# A minibinder for the DUF2147 domain-containing protein of Bacteroidota

The surface covered by the binder was formed mainly by two target strands and the loop joining them, with neighbouring strand and loop residues at its edge. The target was a DUF2147 domain-containing protein from Bacteroidota, possibly a single domain of it, and the binder had 80 residues. All structures and binding effects described here were computed, and none was measured.

Target sequence: MDGIKIVYYFTVLFKHSFFNLQNNYHMWKLVFSLSLLIFTSALSAQKSSPLGIWKTIDDETKEAKSYMELYEKNGKVYGKVTKLLLKPADTVCEKCKGDKANKPLVGMILIDGLVKAGEVWKGANILDPVTGNYYDCTIWLSETTENELKVKGKHWTGLSRTQTWYRVKS

Starting binder: MEKNELRAFIVFGQGVYIYIDREKGKVTHVFYDEEGRLAKHEQPLEQYLSMVEKLSDEEKIELLEKDPEILALVERVIKQ

The predicted pose of the binder on its target:
Amino acid sequence: MDGIKIVYYFTVLFKHSFFNLQNNYHMWKLVFSLSLLIFTSALSAQKSSPLGIWKTIDDETKEAKSYMELYEKNGKVYGKVTKLLLKPADTVCEKCKGDKANKPLVGMILIDGLVKAGEVWKGANILDPVTGNYYDCTIWLSETTENELKVKGKHWTGLSRTQTWYRVKS
Amino acid sequence: MEKNELRAFIVFGQGVYIYIDREKGKVTHVFYDEEGRLAKHEQPLEQYLSMVEKLSDEEKIELLEKDPEILALVERVIKQ
Repeated sequence: MDGIKIVYYFTVLFKHSFFNLQNNYHMWKLVFSLSLLIFTSALSAQKSSPLGIWKTIDDETKEAKSYMELYEKNGKVYGKVTKLLLKPADTVCEKCKGDKANKPLVGMILIDGLVKAGEVWKGANILDPVTGNYYDCTIWLSETTENELKVKGKHWTGLSRTQTWYRVKS
Repeated sequence: MEKNELRAFIVFGQGVYIYIDREKGKVTHVFYDEEGRLAKHEQPLEQYLSMVEKLSDEEKIELLEKDPEILALVERVIKQ
């Protein structure tokens, strides 16, 4: 069944039946176009958000290794480790430097204030606690589902890696 | 110290070739991108040296002595 044809029939018949007037071609085109625009705008207005709890995946083993909470503060997106799945809950960041050196991973902020730019969030770093390295971070929701988050880390040499994190149903 | 130097990092378990042109004061990083295509990233030598001083234990530099296949590949990418 062609949904466009059904919408067209309702629009044309409604005008003719209710007002008993001859519908003109230009009125029909305007009503049809407006209805289509409203329908598509409503669908595109559905909110897609990177906020929430995400399951992170180890690149080498493909096993889930942690839960990350993405949250908004002052218009920026942050990422905090909430749970470790493969290591003890009291694991510390041995490779981290500065104020994160030897601090617990659970509760640590690894994504430090991304800003929305179109369909991505960028402009801040992500810390890899395994290596202690910072990478330029860009995230976006998968084009196919809001339950998959793409997380791209870019090294200062220019090499990048994109991971997929999976939304944890809450 | 040689005028031109070829080195490698391991980043994300993957090699990044580093071509150091001391005459031009330029460093070019050559790597395969996520789509498997050969790509490059250039930076001033002074910026490169400052980053190298801050390397973590996981970011190791290896001096690649003359590997003619790698050198030819890197030079081709640098020229284009």

The paired target strands and their loop ran from G153 to T162. Binder V11, Q14, V16 and F31 surrounded target L159, while binder F9, H29, Q43, Y48 and M51 met target W156. The binder's loop residues F12 and E34 reached toward target R161, and E58 and E59 met target K95 and N133, respectively. Each variant was made from the baseline, the best design up to that point, and compared with it. Mutations always refer to the binder.

## 1. V11F+F31W

V11F+F31W was predicted to weaken binding greatly. Both strand residues had rested against target L159, with V11 also meeting H155 and F31 meeting G158. The variant could not be placed reliably on the target. Two larger aromatic side chains may have crowded the same leucine, and the starting design remained the baseline.

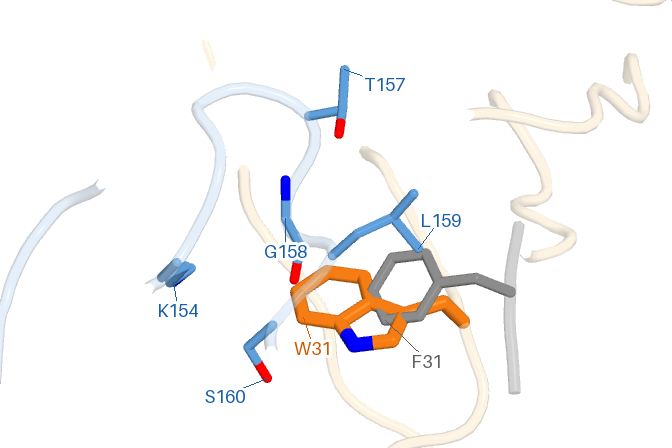
F31W near target T157, G158 and L159, with the old side chain gray, the new one orange and target residues blue. Throughout, dashed lines are the polar contacts of just the one model drawn; the description keeps to bonds found in a majority of the models.

## 2. D57N+E59T

D57N+E59T was expected to reduce affinity sharply. In this binder loop, D57 had made no consistent target contact and E59 had lain against target N133. The modelled binding mode became uncertain, and the pair was dropped. Removing two negative charges near target K95 and K97 may have cost attraction, and threonine had less reach than glutamate.

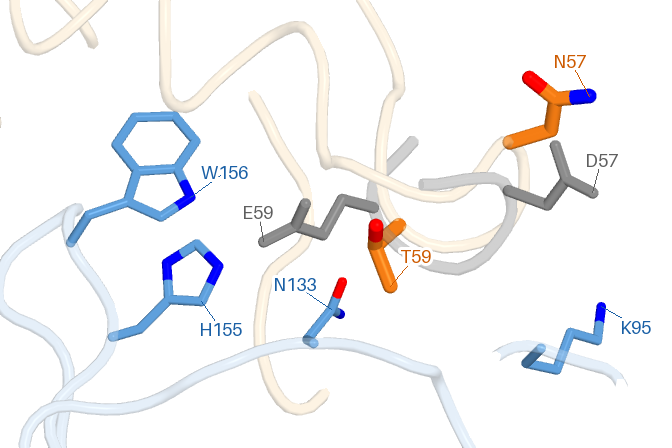
E59T and D57N with target K95, N133, H155 and W156.

## 3. F31M+Y48W

The pair F31M+Y48W was predicted to be very harmful and was not kept. F31 had covered target G158 and L159, and Y48, in the helix, had leaned on W156. No dependable complex emerged. Glycine leaves its backbone open to a flat ring, which flexible methionine may have replaced poorly, although the two mutations were not separated.

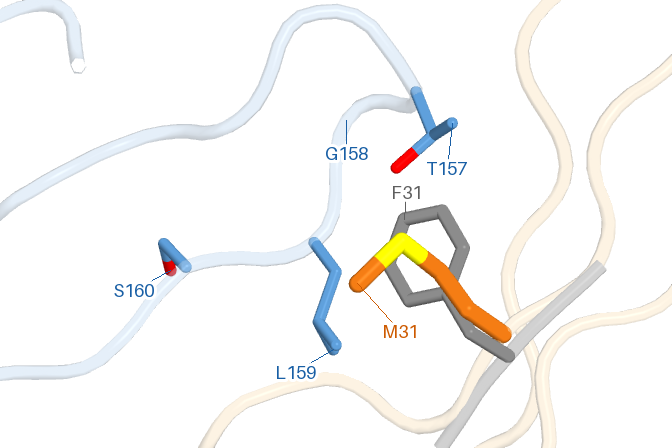
F31M beside target G158 and L159, with the variant laid onto the earlier design's pose.

## 4. Y48W+S56N

Y48W+S56N was predicted to strengthen binding, and it became the baseline. W48 kept the contact with target W156. Loop residue S56 had only grazed target T131 and N133, whereas the longer asparagine hydrogen-bonded to N133 and to the T131 backbone. Binder H41 also gained a hydrogen bond to the target T157 backbone.

These polar contacts offered a plausible reason for the gain, though neither mutation could take sole credit. W48 was acceptable here, casting more suspicion on F31M in variant 3.

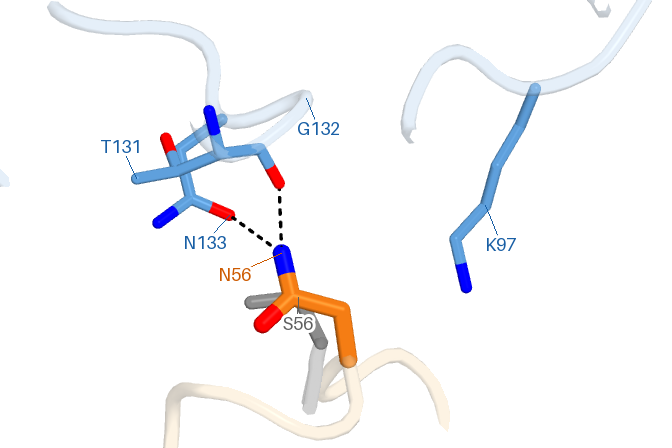
S56N with target K97, T131, G132 and N133.

## 5. F12G+M51E

With F12G+M51E, binding was predicted to weaken severely. F12 had lain against target Y135, L159, S160 and R161, and helix residue M51 against W156. The variant had no trustworthy placement and was discarded. Glycine removed a broad ring and glutamate put a charge beside the target's tryptophan, so either could have undermined the nonpolar contact.

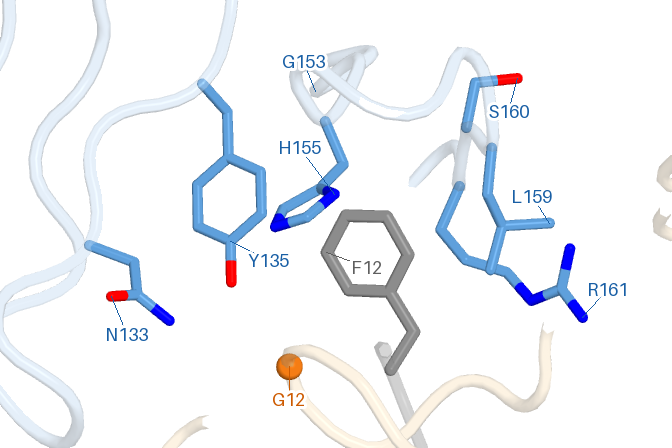
F12G with target Y135, L159, S160 and R161, the variant laid onto the earlier design's pose.

## 6. F12Q+M51R

F12Q+M51R was also predicted to be strongly harmful, leaving the baseline unchanged. The same positions now carried long polar side chains, and the binder's position was again unresolved. Glutamine probably could not reproduce the flat face that F12 had offered target Y135 and L159. Arginine can stack on tryptophan, but any such benefit at target W156 did not rescue this pair.

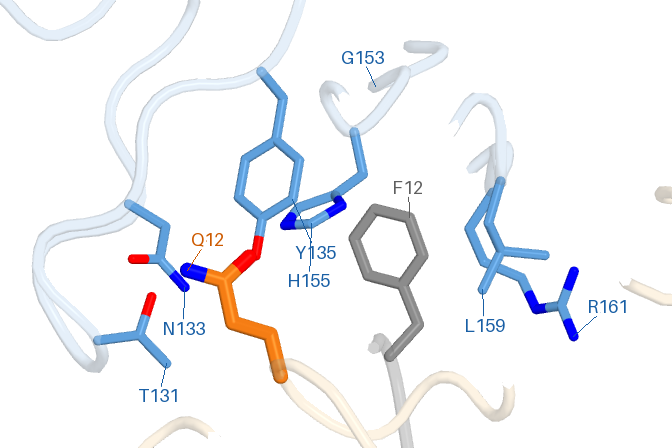
F12Q near target Y135, H155, L159 and R161, the variant laid onto the earlier design's pose.

## 7. F9I+F12V+E59D

A large drop in affinity was expected for F9I+F12V+E59D, which was set aside. In the baseline, strand residue F9 had touched target H155 and T157, and E59 had hydrogen-bonded to N133 and H155. The new contacts could not be assigned with confidence. Valine kept position 12 hydrophobic but may have been too small to span target Y135 and L159, while aspartate may have fallen short of E59's partners.

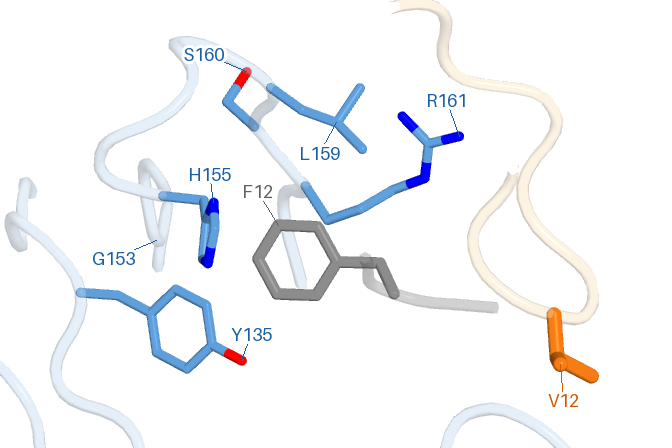
F12V with target Y135, L159 and R161, the variant laid onto the earlier design's pose.

## 8. W48Y+K54G+N56S

W48Y+K54G+N56S was predicted to weaken binding and was not adopted. Y48 still met target W156, but S56 lacked the hydrogen bonds to T131 and N133, and binder H41 lost its bond to the T157 backbone. G54 gave up the lysine's faint contact with target K97. Undoing variant 4 could account for the decline, although glycine may also have loosened the binder's helix.

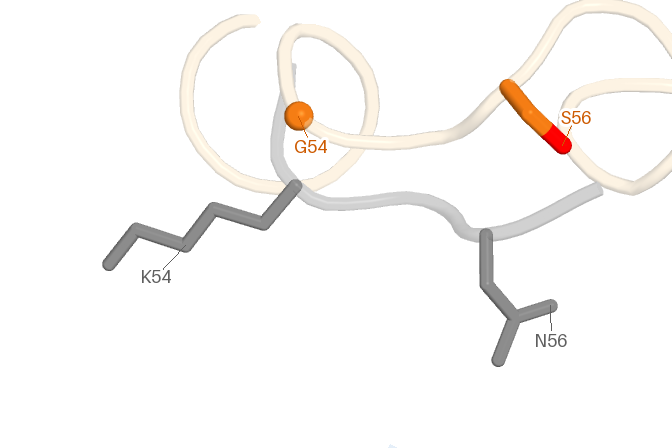
N56S and K54G, with the old binder laid onto the new pose and no target residue close enough to be drawn.

## 9. V16A+H29N

V16A+H29N was expected to reduce affinity substantially, so the baseline stood. On the binder's sheet, V16 had pressed against target L159, which alanine only brushed. H29 had contacted both target W156 and T157. Asparagine stayed against T157 and hydrogen-bonded to its backbone, but no longer reached W156. The new hydrogen bond apparently could not make up for thinner coverage of the leucine and tryptophan.

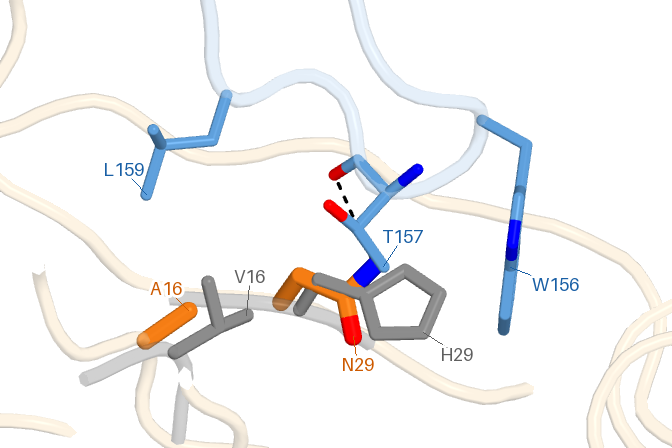
H29N and V16A with target W156, T157 and L159.

## 10. F9L+H29L+F31T

The triple mutation F9L+H29L+F31T was predicted to be very harmful. The three strand residues had together covered the target from H155 to L159. With all their rings replaced, no convincing bound arrangement was found, and the variant was dropped. Small, polar threonine seemed a poor match for target G158 and L159, but the leucines may have contributed too.

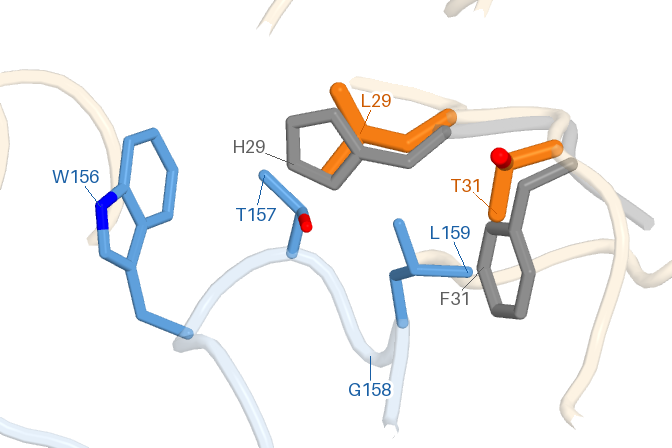
H29L and F31T with target W156 to L159, the variant laid onto the earlier design's pose.

## 11. F12D+H29V+H41V

F12D+H29V+H41V was predicted to weaken binding markedly and was not retained. The binder adopted a different pose. D12 hydrogen-bonded to target Y135 in place of the phenylalanine's broad contact, and V29 met T157 and L159 but left W156. Strand residue H41 had lain against target T157 and G158 and bonded to the T157 backbone, whereas V41 only skimmed L159. The lost rings had probably helped hold the original orientation.

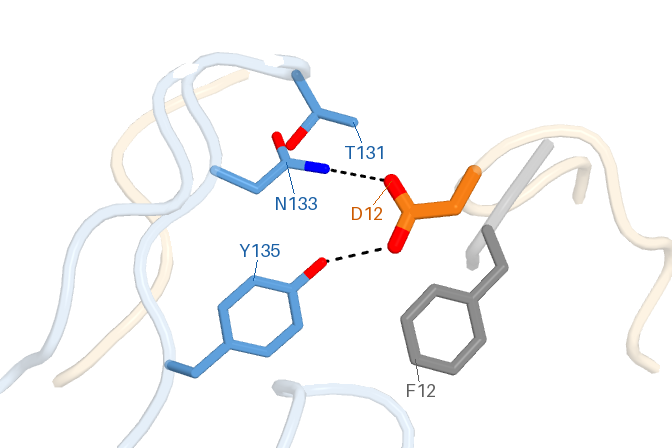
F12D with target T131, N133 and Y135, the old binder laid onto the new pose.

## 12. Y32K+E34Y+H41G

For Y32K+E34Y+H41G, the expected effect was a steep reduction in affinity. Strand residue Y32 had been marginal to target L159, but E34 had hydrogen-bonded to S160 and T162 while lying alongside R161. The variant's pose was uncertain, and it went no further. Tyrosine removed a negative charge beside the target's arginine, and glycine removed the H41 side chain from T157 and G158. Either loss could have mattered.

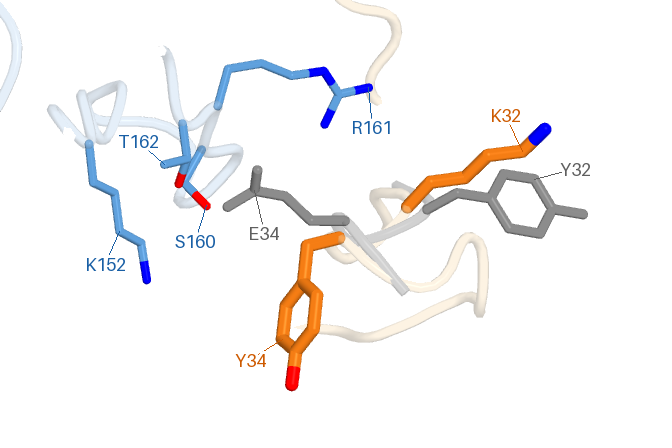
E34Y and Y32K with target S160, R161 and T162, the variant laid onto the earlier design's pose.

## 13. E34I+L55V

E34I+L55V was predicted to be highly harmful, and the baseline was kept. Loop residue L55 had made only glancing contact with target K97 and W156, while E34 had engaged the S160 to T162 stretch. No reliable interface was obtained. An isoleucine side chain cannot accept hydrogen bonds, making E34I the likelier cause, though this was not isolated.

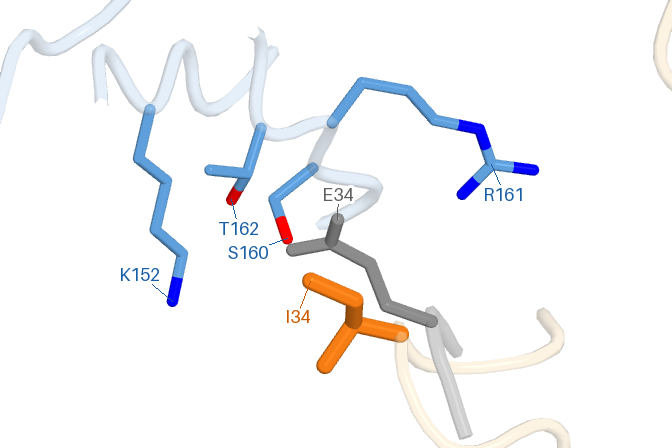
E34I with target S160, R161 and T162, the variant laid onto the earlier design's pose.

## 14. D33N+E58D+E59G

Binding was predicted to weaken greatly with D33N+E58D+E59G, which was discarded. Strand residue D33 had no regular partner on the target, E58 had rested against K95, and E59 had bonded to N133 and H155. Where the variant sat was unclear. As in variants 2 and 7, position 59 was shortened, suggesting that glutamate's reach mattered, though other mutations accompanied it each time.

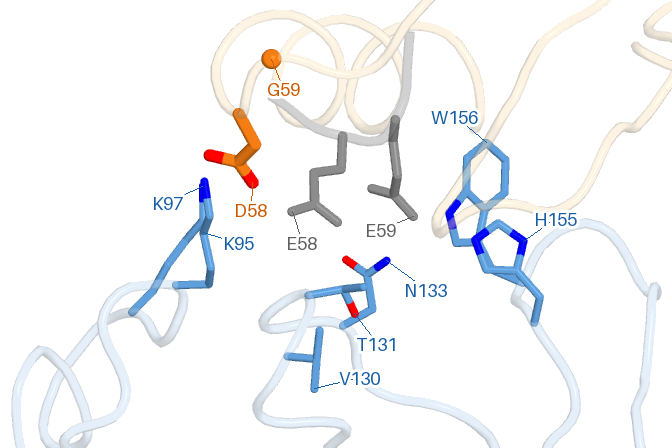
E58D and E59G with target K95, N133 and H155, the variant laid onto the earlier design's pose.

## 15. W48Y+M51H

W48Y+M51H was expected to enhance affinity and became the new baseline. Both helix positions stayed against target W156. Histidine may have offered the tryptophan a better face than methionine did, without the full charge of glutamate or arginine.

The contacts did not explain the gain, however. Binder Q43 left target W156, and the hydrogen bonds from binder H41 to the T157 backbone and from N56 to N133 disappeared.

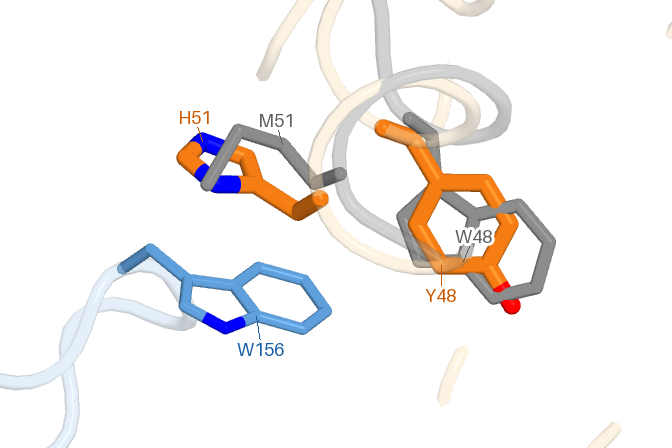
W48Y and M51H beside target W156.

## 16. F9I+G15I+N56S

F9I+G15I+N56S was predicted to strengthen binding, and all three mutations were carried forward. I9 only brushed target H155, W156 and T157, which F9 had contacted firmly. Position 15 had no consistent target contact before or after, though isoleucine may have stabilized its strand better than glycine. S56 hydrogen-bonded to target N133, whereas N56 had bonded to the T131 backbone.

Nearby, binder L55 settled against target W156 and E58 against T131, and E59 swapped its hydrogen bond from N133 to H155. Hydrogen bonds from binder E34 to target S160 and from the K54 backbone to target K97 were lost. The gain could not be assigned to one mutation, but F9I's presence suggested that F12V or E59D had been the trouble in variant 7.

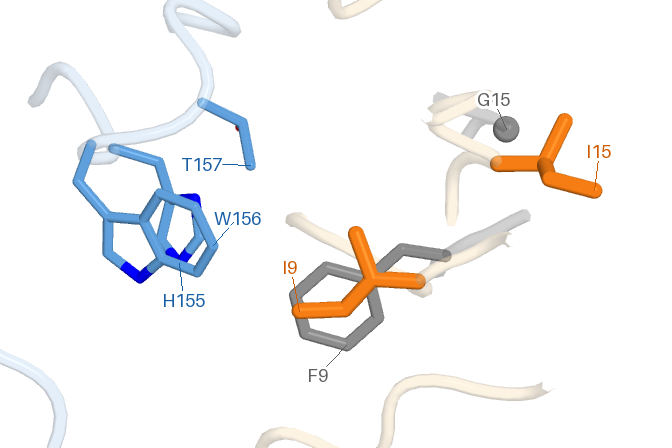
F9I and G15I with target H155, W156 and T157.

## The resulting design

Variant 16 was the best overall, with a confidently modelled interface and a large predicted gain in affinity over the start. Because positions 48 and 56 had reverted, its net mutations were F9I+G15I+M51H.

Final binder: MEKNELRAIIVFGQIVYIYIDREKGKVTHVFYDEEGRLAKHEQPLEQYLSHVEKLSDEEKIELLEKDPEILALVERVIKQ

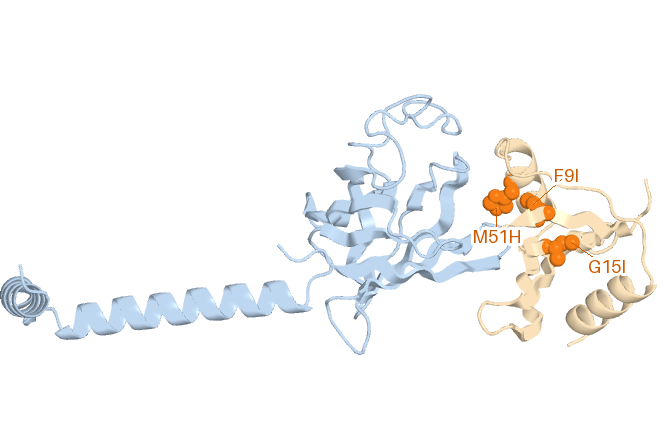
The whole final complex, with the target pale blue, the binder pale orange and side chains that differ from the start shown as orange spheres.

## What this target wants from a binder

The predictions favored close, mostly nonpolar coverage of target L159 and its neighbours. Binder V11 and V16 supplied compact aliphatic side chains alongside Q14, while F12 and F31 supplied flat rings, with F12 also reaching target Y135 and bonding to R161 through its backbone. Histidines at 29 and 41 covered target T157. Around target W156, the favored design placed rings at binder 29, 48 and 51, joined by aliphatic L55 and I61.

At the edges, the predictions favored acidic side chains. Binder E34 hydrogen-bonded to target T162, D57 and E58 formed salt bridges with K97 and K95, and E59 bonded to H155 and W156. There was some latitude elsewhere, since improved designs held tyrosine or tryptophan at 48, serine or asparagine at 56, and phenylalanine or isoleucine at 9.

The predictions argued against replacing F12 or F31, enlarging V11, trimming V16, removing the histidines at 29 and 41, placing a charge at 51, and giving up the glutamates at 34 and 59. Every variant combined mutations, so these remained inferences about individual positions, firmest where different substitutions fared alike, as at F12, F31 and E59.